The target is thioredoxin, with this sequence: MSEIILTEDNFDNEVLQSDVPVLVDFWAPWCGPCRVQGPIIEELAKDMAGKPAKIGKLNVDEHNAISTKYDILSIPTLGIFKGGQMVEQFVGVQAKDKLQAALEKHA

The starting binder is a nanobody, numbered sequentially along its chain: QVQLVETGGGLVQAGGSLRLSCAASGSISSIYNMGWFRQAPGKEREFVATIRWGDGDTYYADSVKGRFTISRDNGKNMVYLQMHSLKPEDTAIYYCAAYVLRYDLGLYLEIYWGQGTQVTVSS

All structures and outcomes here are computed rather than measured, with each effect judged by comparing predicted interfaces.

## Trial 1: Leu109Tyr

The binder's Leu109, in CDR3, rests against the target's Trp30, Cys31 and Pro33 and forms a backbone-to-backbone hydrogen bond with Ile75. With tyrosine here, the design is predicted to bind far worse. No reliable placement on the target emerges, perhaps because the large, polar-tipped ring cannot fit where leucine sits.

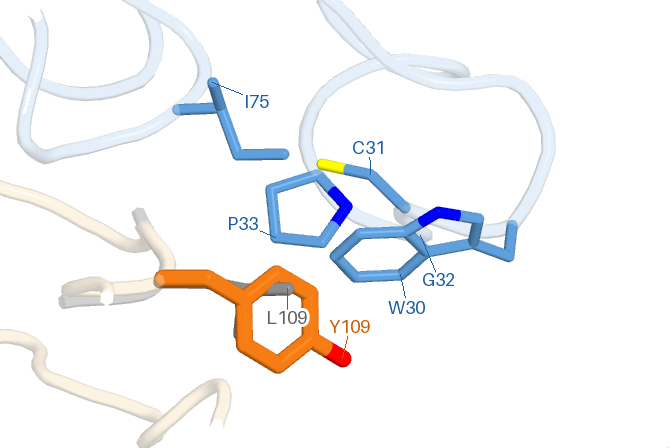
Leu109Tyr beside the target's Trp30, Cys31, Pro33 and Ile75, with the old side chain gray, the new one orange and target residues blue. Here and below, any dashes link polar atoms that lie close in one sampled model; only those that persist from model to model count as bonds in the text.

## Trial 2: Leu109Gly

Glycine removes the side chain that binder position 109 lays against the target's Trp30, Cys31 and Pro33. The design ranks far worse, and its position is again uncertain. Glycine probably leaves this nonpolar patch uncovered and loosens the backbone that pairs with Ile75.

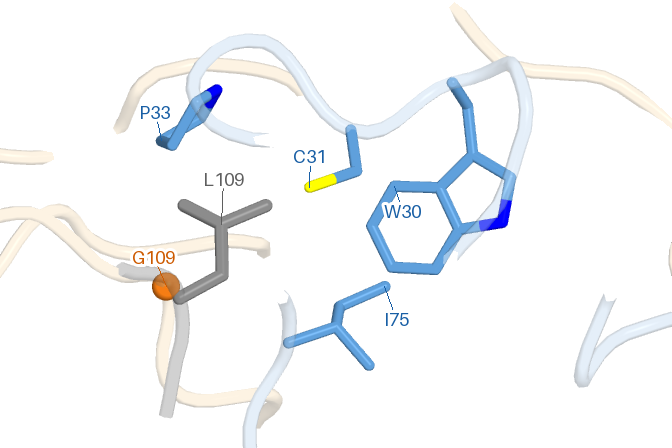
Leu109Gly with the target's Trp30, Cys31, Pro33 and Ile75.

## Trial 3: Tyr99Val

The binder's Tyr99, early in CDR3, leans on the target's Trp30. Swapping it for valine is expected to hurt badly. The complex cannot be modelled with confidence, and a likely reason is that a short side chain cannot replace the broad ring lying against the tryptophan.

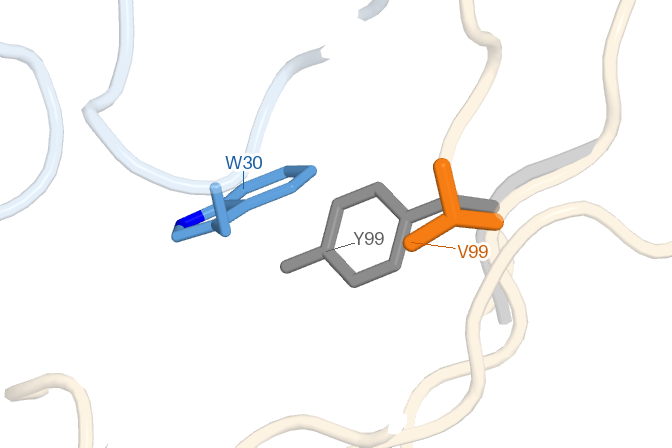
Tyr99Val next to the target's Trp30.

## Trial 4: Asn33Trp

In the binder's CDR1, Asn33 also touches the target's Trp30. A tryptophan in its place ranks far worse, with no dependable binding arrangement. Several binder residues already surround Trp30, so there may be no room for another large ring.

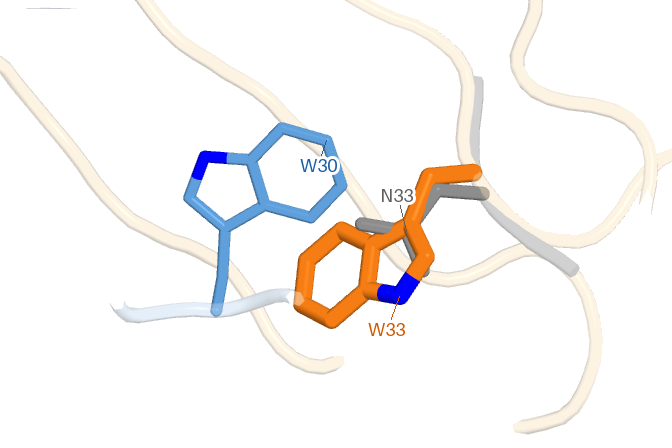
Asn33Trp next to the target's Trp30.

## Trial 5: Leu109Met

Methionine offers a flexible, unbranched alternative to the binder's Leu109 against the target's Trp30, Cys31 and Pro33. It is predicted to bind worse, though the drop is smaller than with tyrosine or glycine. Its placement is still uncertain. Similar size and nonpolar character seem to go only partway, suggesting that leucine's shape matters too.

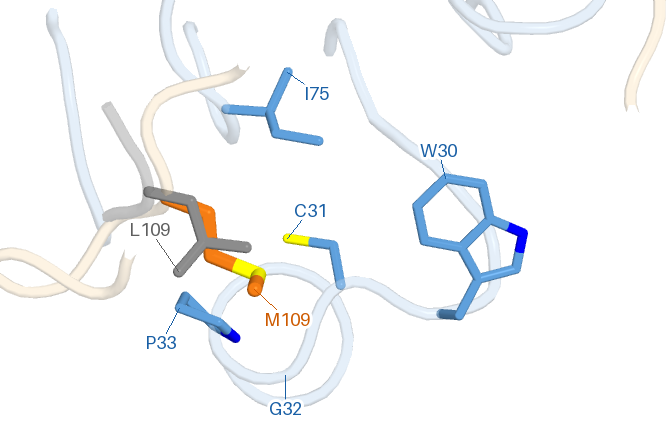
Leu109Met with the target's Trp30, Cys31, Pro33 and Ile75.

## Trial 6: Gly106Thr

The binder's Gly106, in CDR3, only grazes the target's Gly92 and Val93. Giving it a threonine side chain is expected to help, and this design becomes the running best.

Thr106 lies against Gly92 and hydrogen-bonds to the backbone of the target's Val91, while the binder's Leu105 loses touch with Val91 and its Leu107 no longer presses on Val93. Threonine plausibly suits this exposed stretch of backbone because it can both hydrogen-bond and stiffen the loop.

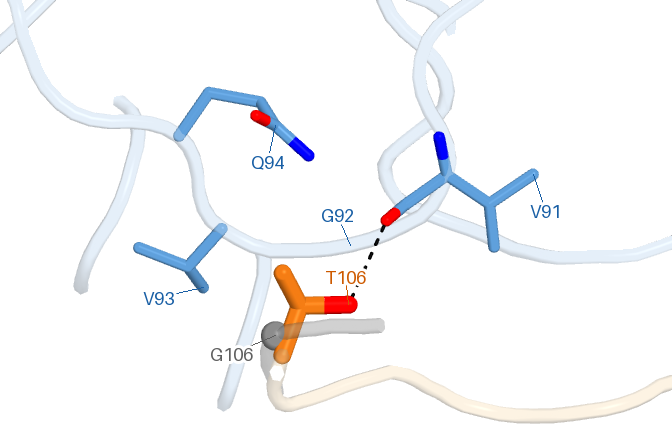
Gly106Thr beside the target's Val91, Gly92, Val93 and Gln94.

## Trial 7: Leu101Phe

The binder's Leu101, in CDR3, sits against the target's Pro33. With phenylalanine there, the design ranks worse than the running best. The ring meets the same proline and finds no new partner. Aromatic rings often pair well with proline, and the contacts do not explain the drop.

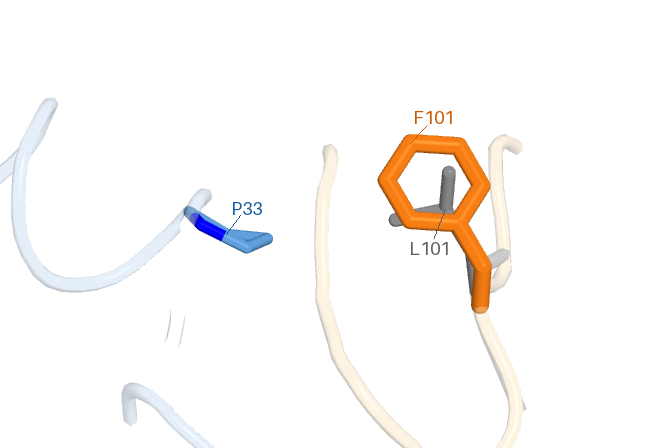
Leu101Phe next to the target's Pro33.

## Trial 8: Tyr59Ile

Tyr59, in the binder's CDR2, is another neighbor of the target's Trp30. The design with isoleucine here is predicted to bind better and takes over as the running best.

Ile59 keeps the contact with Trp30, although the binder's Thr50 loses its own. In the framework, the binder's Arg45 gains a hydrogen bond to the target's Thr68. A more compact nonpolar side chain may let the nanobody settle slightly differently, bringing its framework into play.

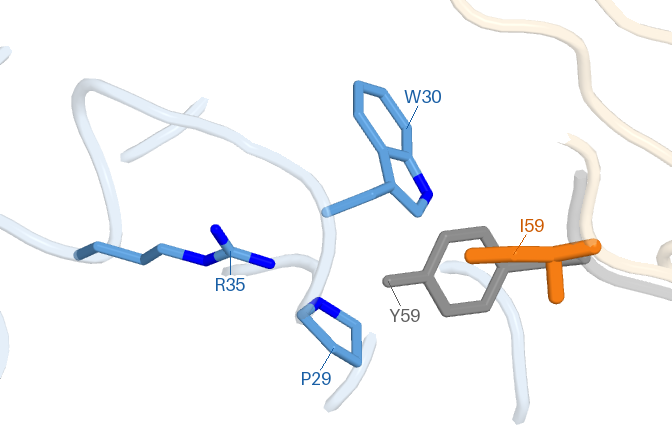
Tyr59Ile with the target's Pro29, Trp30 and Arg35.

## Trial 9: Leu107Val and Glu110Lys

Both swaps lie in the binder's CDR3. Leu107 touches the target's Pro33 and pairs backbone to backbone with Val93, while Glu110 only skims Leu73 and Ser74. Together the swaps rank better, and both are carried into the new running best.

Val107 keeps leucine's interactions and adds close contact with Val93. The binder's Thr106 also settles against Val93, moving its hydrogen bond there from the backbone of Val91. Lys110 remains at the fringe. Either the snugger fit or the reversed charge could be responsible, and this trial cannot separate them.

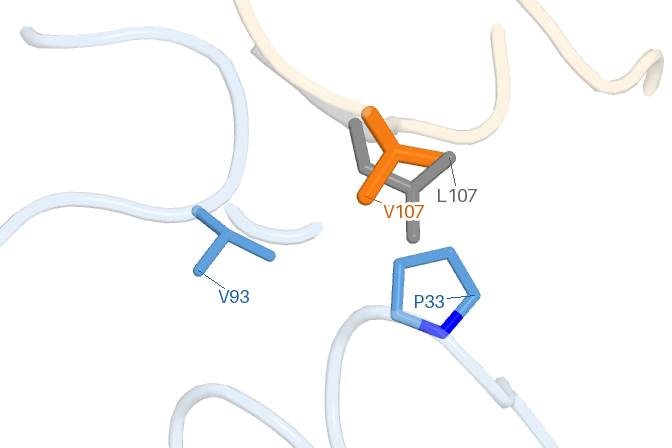
Leu107Val with the target's Pro33 and Val93.

## Trial 10: Leu101Met

In the running best, the binder's Leu101 only brushes the target's Pro33. Methionine leaves the ranking essentially unchanged, so leucine stays. Met101 does make fuller contact with the proline, which suggests that extra contact at this spot is worth little.

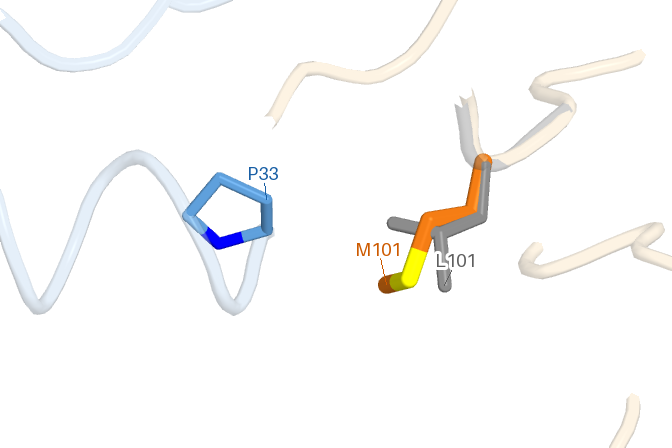
Leu101Met next to the target's Pro33.

## Trial 11: Tyr99Ser

Serine replaces the binder's Tyr99 ring, which lies against the target's Trp30, with a small polar group. The result is predicted to bind far worse.

Ser99 still touches Trp30, and the binder's Ile111 now reaches it too, but other contacts go: binder Tyr32 with Trp30, Leu109 with Ile75, and Ile111 with Ser74. The binder's Glu44 also ends up near the like-charged Glu8 of the target. Taken with the valine result, this suggests that tyrosine's bulk supports the surrounding interface.

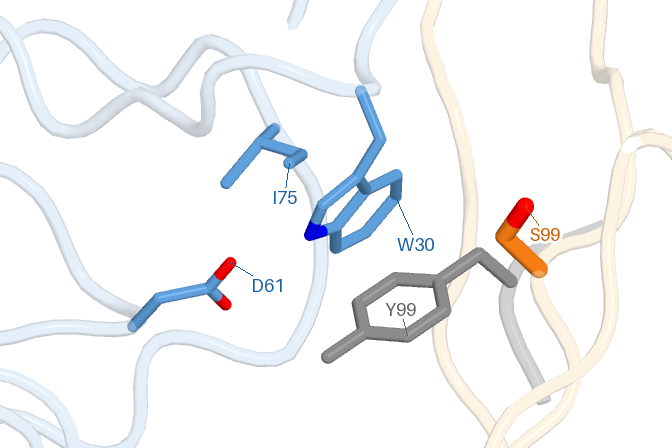
Tyr99Ser with the target's Trp30, Asp61 and Ile75.

## Trial 12: Ile111Trp

The binder's Ile111, in CDR3, pairs its backbone with that of the target's Leu73 and nestles against Leu73 and Ser74. Tryptophan is expected to hurt severely here. The prediction no longer settles on a trustworthy complex, possibly because the bulky ring prevents the close approach that backbone pairing requires.

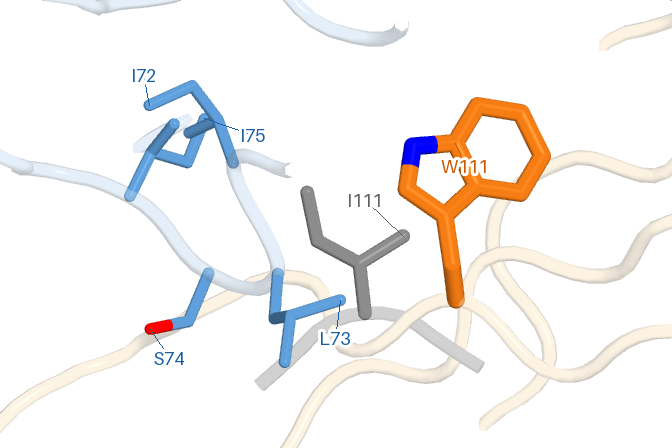
Ile111Trp beside the target's Ile72, Leu73, Ser74 and Ile75.

## Trial 13: Val107Leu

This swap restores leucine at binder position 107, where valine touches the target's Pro33 and Val93 and shares a backbone hydrogen bond with Val93. The design ranks about the same, and the running best keeps valine.

Leu107 holds on to Pro33 and the backbone bond, but it and the binder's Thr106 lose their close fit with Val93. Thr106 bonds to Val91 again, and the binder's Leu101 regains Pro33. The two arrangements appear equivalent, which points to Glu110Lys as the likelier source of the gain in trial 9, although its slight contacts do not show why.

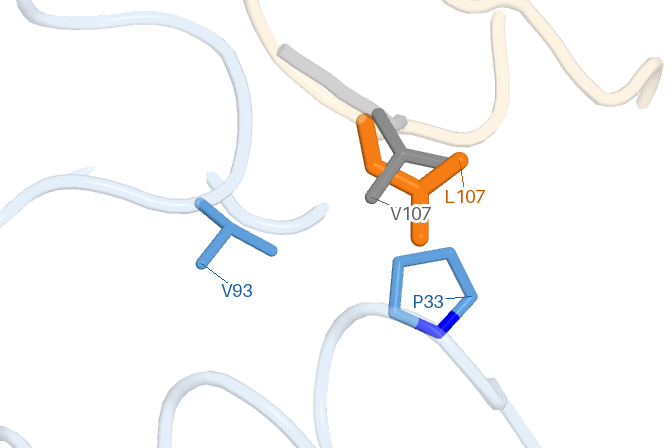
Val107Leu with the target's Pro33 and Val93.

## Trial 14: Asn33Gln and Leu109Ile

The binder's Asn33 touches the target's Trp30, and its Leu109 lies among Trp30, Cys31, Pro33 and Ile75. Lengthening the first to glutamine and changing the second to isoleucine gives a design predicted to bind far worse.

Gln33 stays on Trp30, and Ile109 keeps its backbone bond and other neighbors but loses Cys31. The binder's Tyr32 gains a hydrogen bond to the Trp30 backbone, while Ile59 leaves Trp30, and Thr106 and Val107 loosen from Val93. Small changes of shape may unsettle this closely fitted region, but neither swap can be blamed alone.

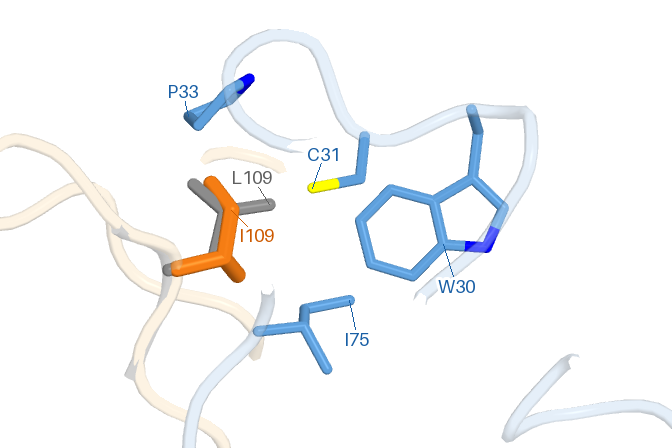
Leu109Ile with the target's Trp30, Cys31, Pro33 and Ile75.

## Trial 15: Val107Leu and Lys110His

The binder's Val107, which contacts the target's Pro33 and Val93, becomes leucine, while Lys110, in faint contact with Leu73 and Ser74, becomes histidine. This pair ranks far worse.

Leu107 again gives up close contact with Val93. His110 lies against Leu73 and hydrogen-bonds to both its backbone and Ser74. The binder's Tyr32 gains a bond to the target's Trp30 backbone, and Ile111 loses Ser74. Since Val107Leu alone makes little difference, histidine is the probable cause, perhaps by disturbing Ile111 or removing a positive charge. More hydrogen bonds do not guarantee a better prediction.

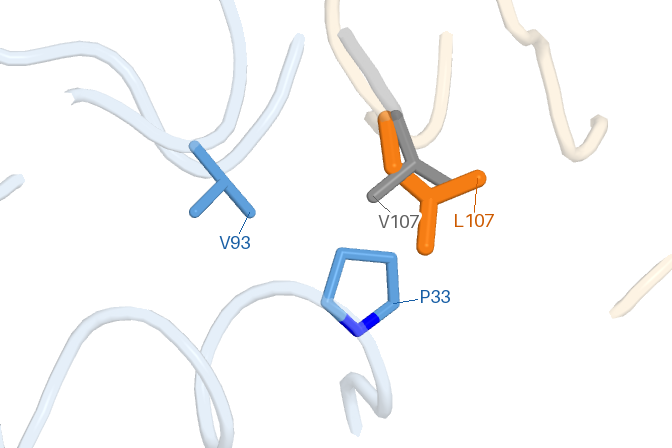
Val107Leu beside the target's Pro33 and Val93.

## Trial 16: Tyr108Phe

The binder's Tyr108, in CDR3, spreads over the target's Ser74, Val91 and Gly92. Removing its hydroxyl to make phenylalanine is expected neither to help nor to hurt, and tyrosine stays. Phe108 touches the same residues, so the ring appears to do the work.

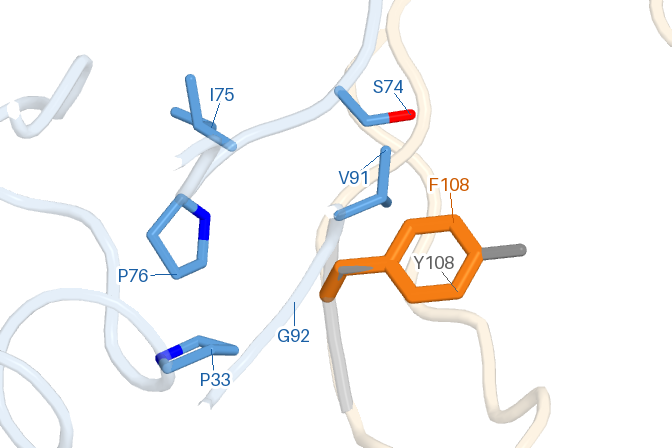
Tyr108Phe with the target's Ser74, Ile75, Pro76, Val91 and Gly92.

## Trial 17: Asn33Asp and Leu109Asp

Aspartate replaces both the binder's Asn33, beside the target's Trp30, and its Leu109, among Trp30, Cys31, Pro33 and Ile75. Predicted binding is far worse, and no convincing complex emerges. Burying negative charges against a largely nonpolar surface is probably costly, though each swap's share is unknown.

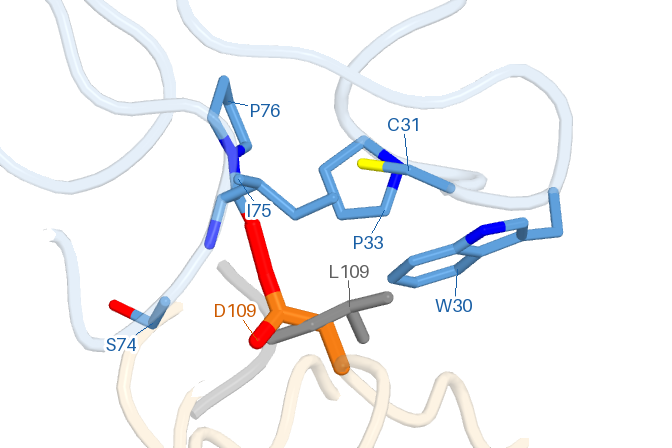
Leu109Asp with the target's Trp30, Cys31, Pro33 and Ile75.

## Trial 18: Ile111Leu

Leucine moves the side-chain branch of the binder's Ile111, which touches the target's Leu73 and Ser74 and pairs with the Leu73 backbone. The design ranks far worse.

Leu111 keeps both interactions with Leu73 but loses Ser74. The binder's Thr106 loses close contact with the target's Val93, and Tyr32 gains a bond to the Trp30 backbone. These modest shifts hardly explain so large a drop. Isoleucine branches next to the backbone, unlike leucine or tryptophan, and may better hold the extended shape needed for pairing.

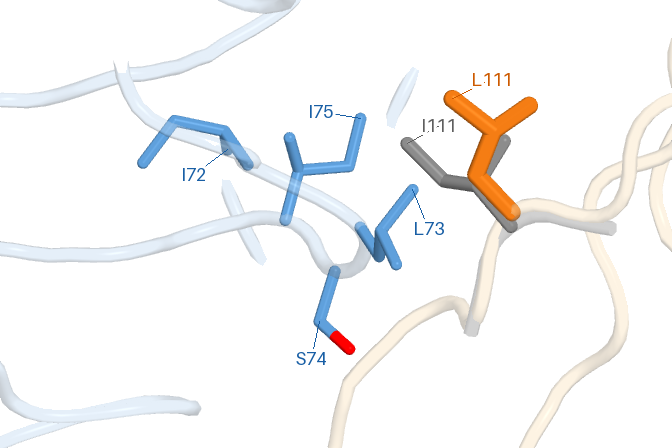
Ile111Leu beside the target's Ile72, Leu73, Ser74 and Ile75.

## Trial 19: Thr106Asp and Lys110Gly

The binder's Thr106 lies against the target's Gly92 and Val93 and bonds to the Val93 backbone, while Lys110 skims Leu73 and Ser74. Changing them to aspartate and glycine, respectively, is expected to hurt greatly.

Asp106 loses the hydrogen bond, and both new residues only graze the target. Binder Val107 loosens from Val93, Tyr108 from Gly92 and Ile59 from Trp30. A more negative, more flexible CDR3 may seat poorly, but the two effects cannot be told apart.

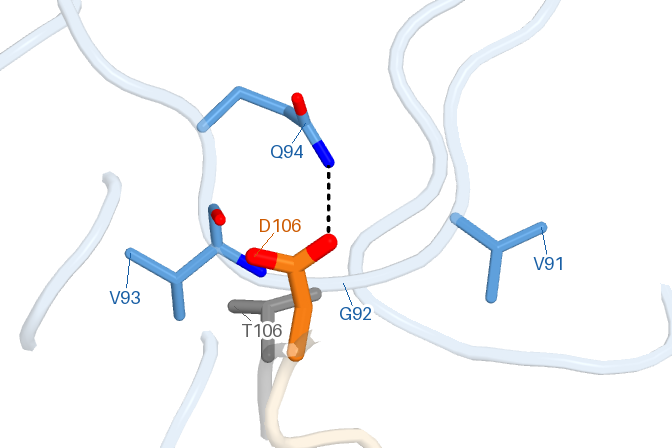
Thr106Asp beside the target's Val91, Gly92, Val93 and Gln94.

## The final design

The overall best comes from trial 9 and carries Tyr59Ile, Gly106Thr, Leu107Val and Glu110Lys. It ranks far better than the starting nanobody, and its interface is predicted with confidence.

Final sequence: QVQLVETGGGLVQAGGSLRLSCAASGSISSIYNMGWFRQAPGKEREFVATIRWGDGDTIYADSVKGRFTISRDNGKNMVYLQMHSLKPEDTAIYYCAAYVLRYDLTVYLKIYWGQGTQVTVSS

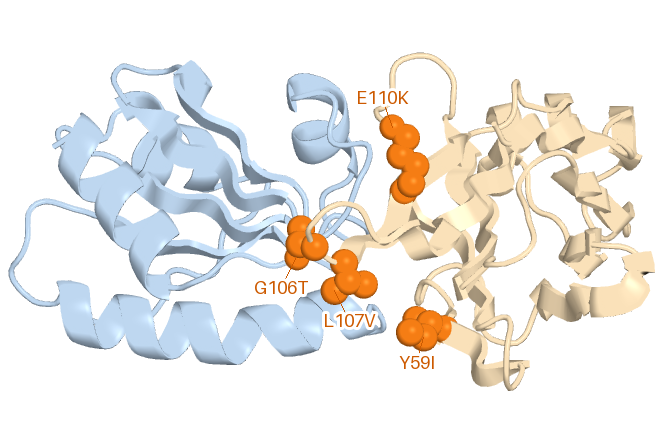
The whole final complex, with the target pale blue, the binder pale orange and side chains that differ from the start as orange spheres.

The predictions favor a binder that surrounds thioredoxin's Trp30 and runs CDR3 along the exposed backbone of Leu73, Ile75 and Val93. The most sensitive binder positions call for particular shapes: a large ring at 99, as tyrosine provides, leucine at 109 and isoleucine at 111. Around the target's Trp30, the small Asn33 is best left alone, and isoleucine is preferred to tyrosine at 59.

Along the target's Val91 to Val93, the predictions favor threonine at binder position 106, and accept valine or leucine at 107 and tyrosine or phenylalanine at 108. Lysine is the preferred residue tried at 110, despite its slight contact. Framework residues Phe37, Glu44, Arg45 and Phe47 extend the modelled interface over the target's Asp61, Asn64, Ala65 and Thr68, though none is tested by a swap.

The changes to avoid are large rings at binder positions 33, 101, 109 and 111, shrinking 99 or 109, and probably histidine at 110 or negative charge against the nonpolar patch. At 109 and 111, even close chemical relatives are predicted to bind worse.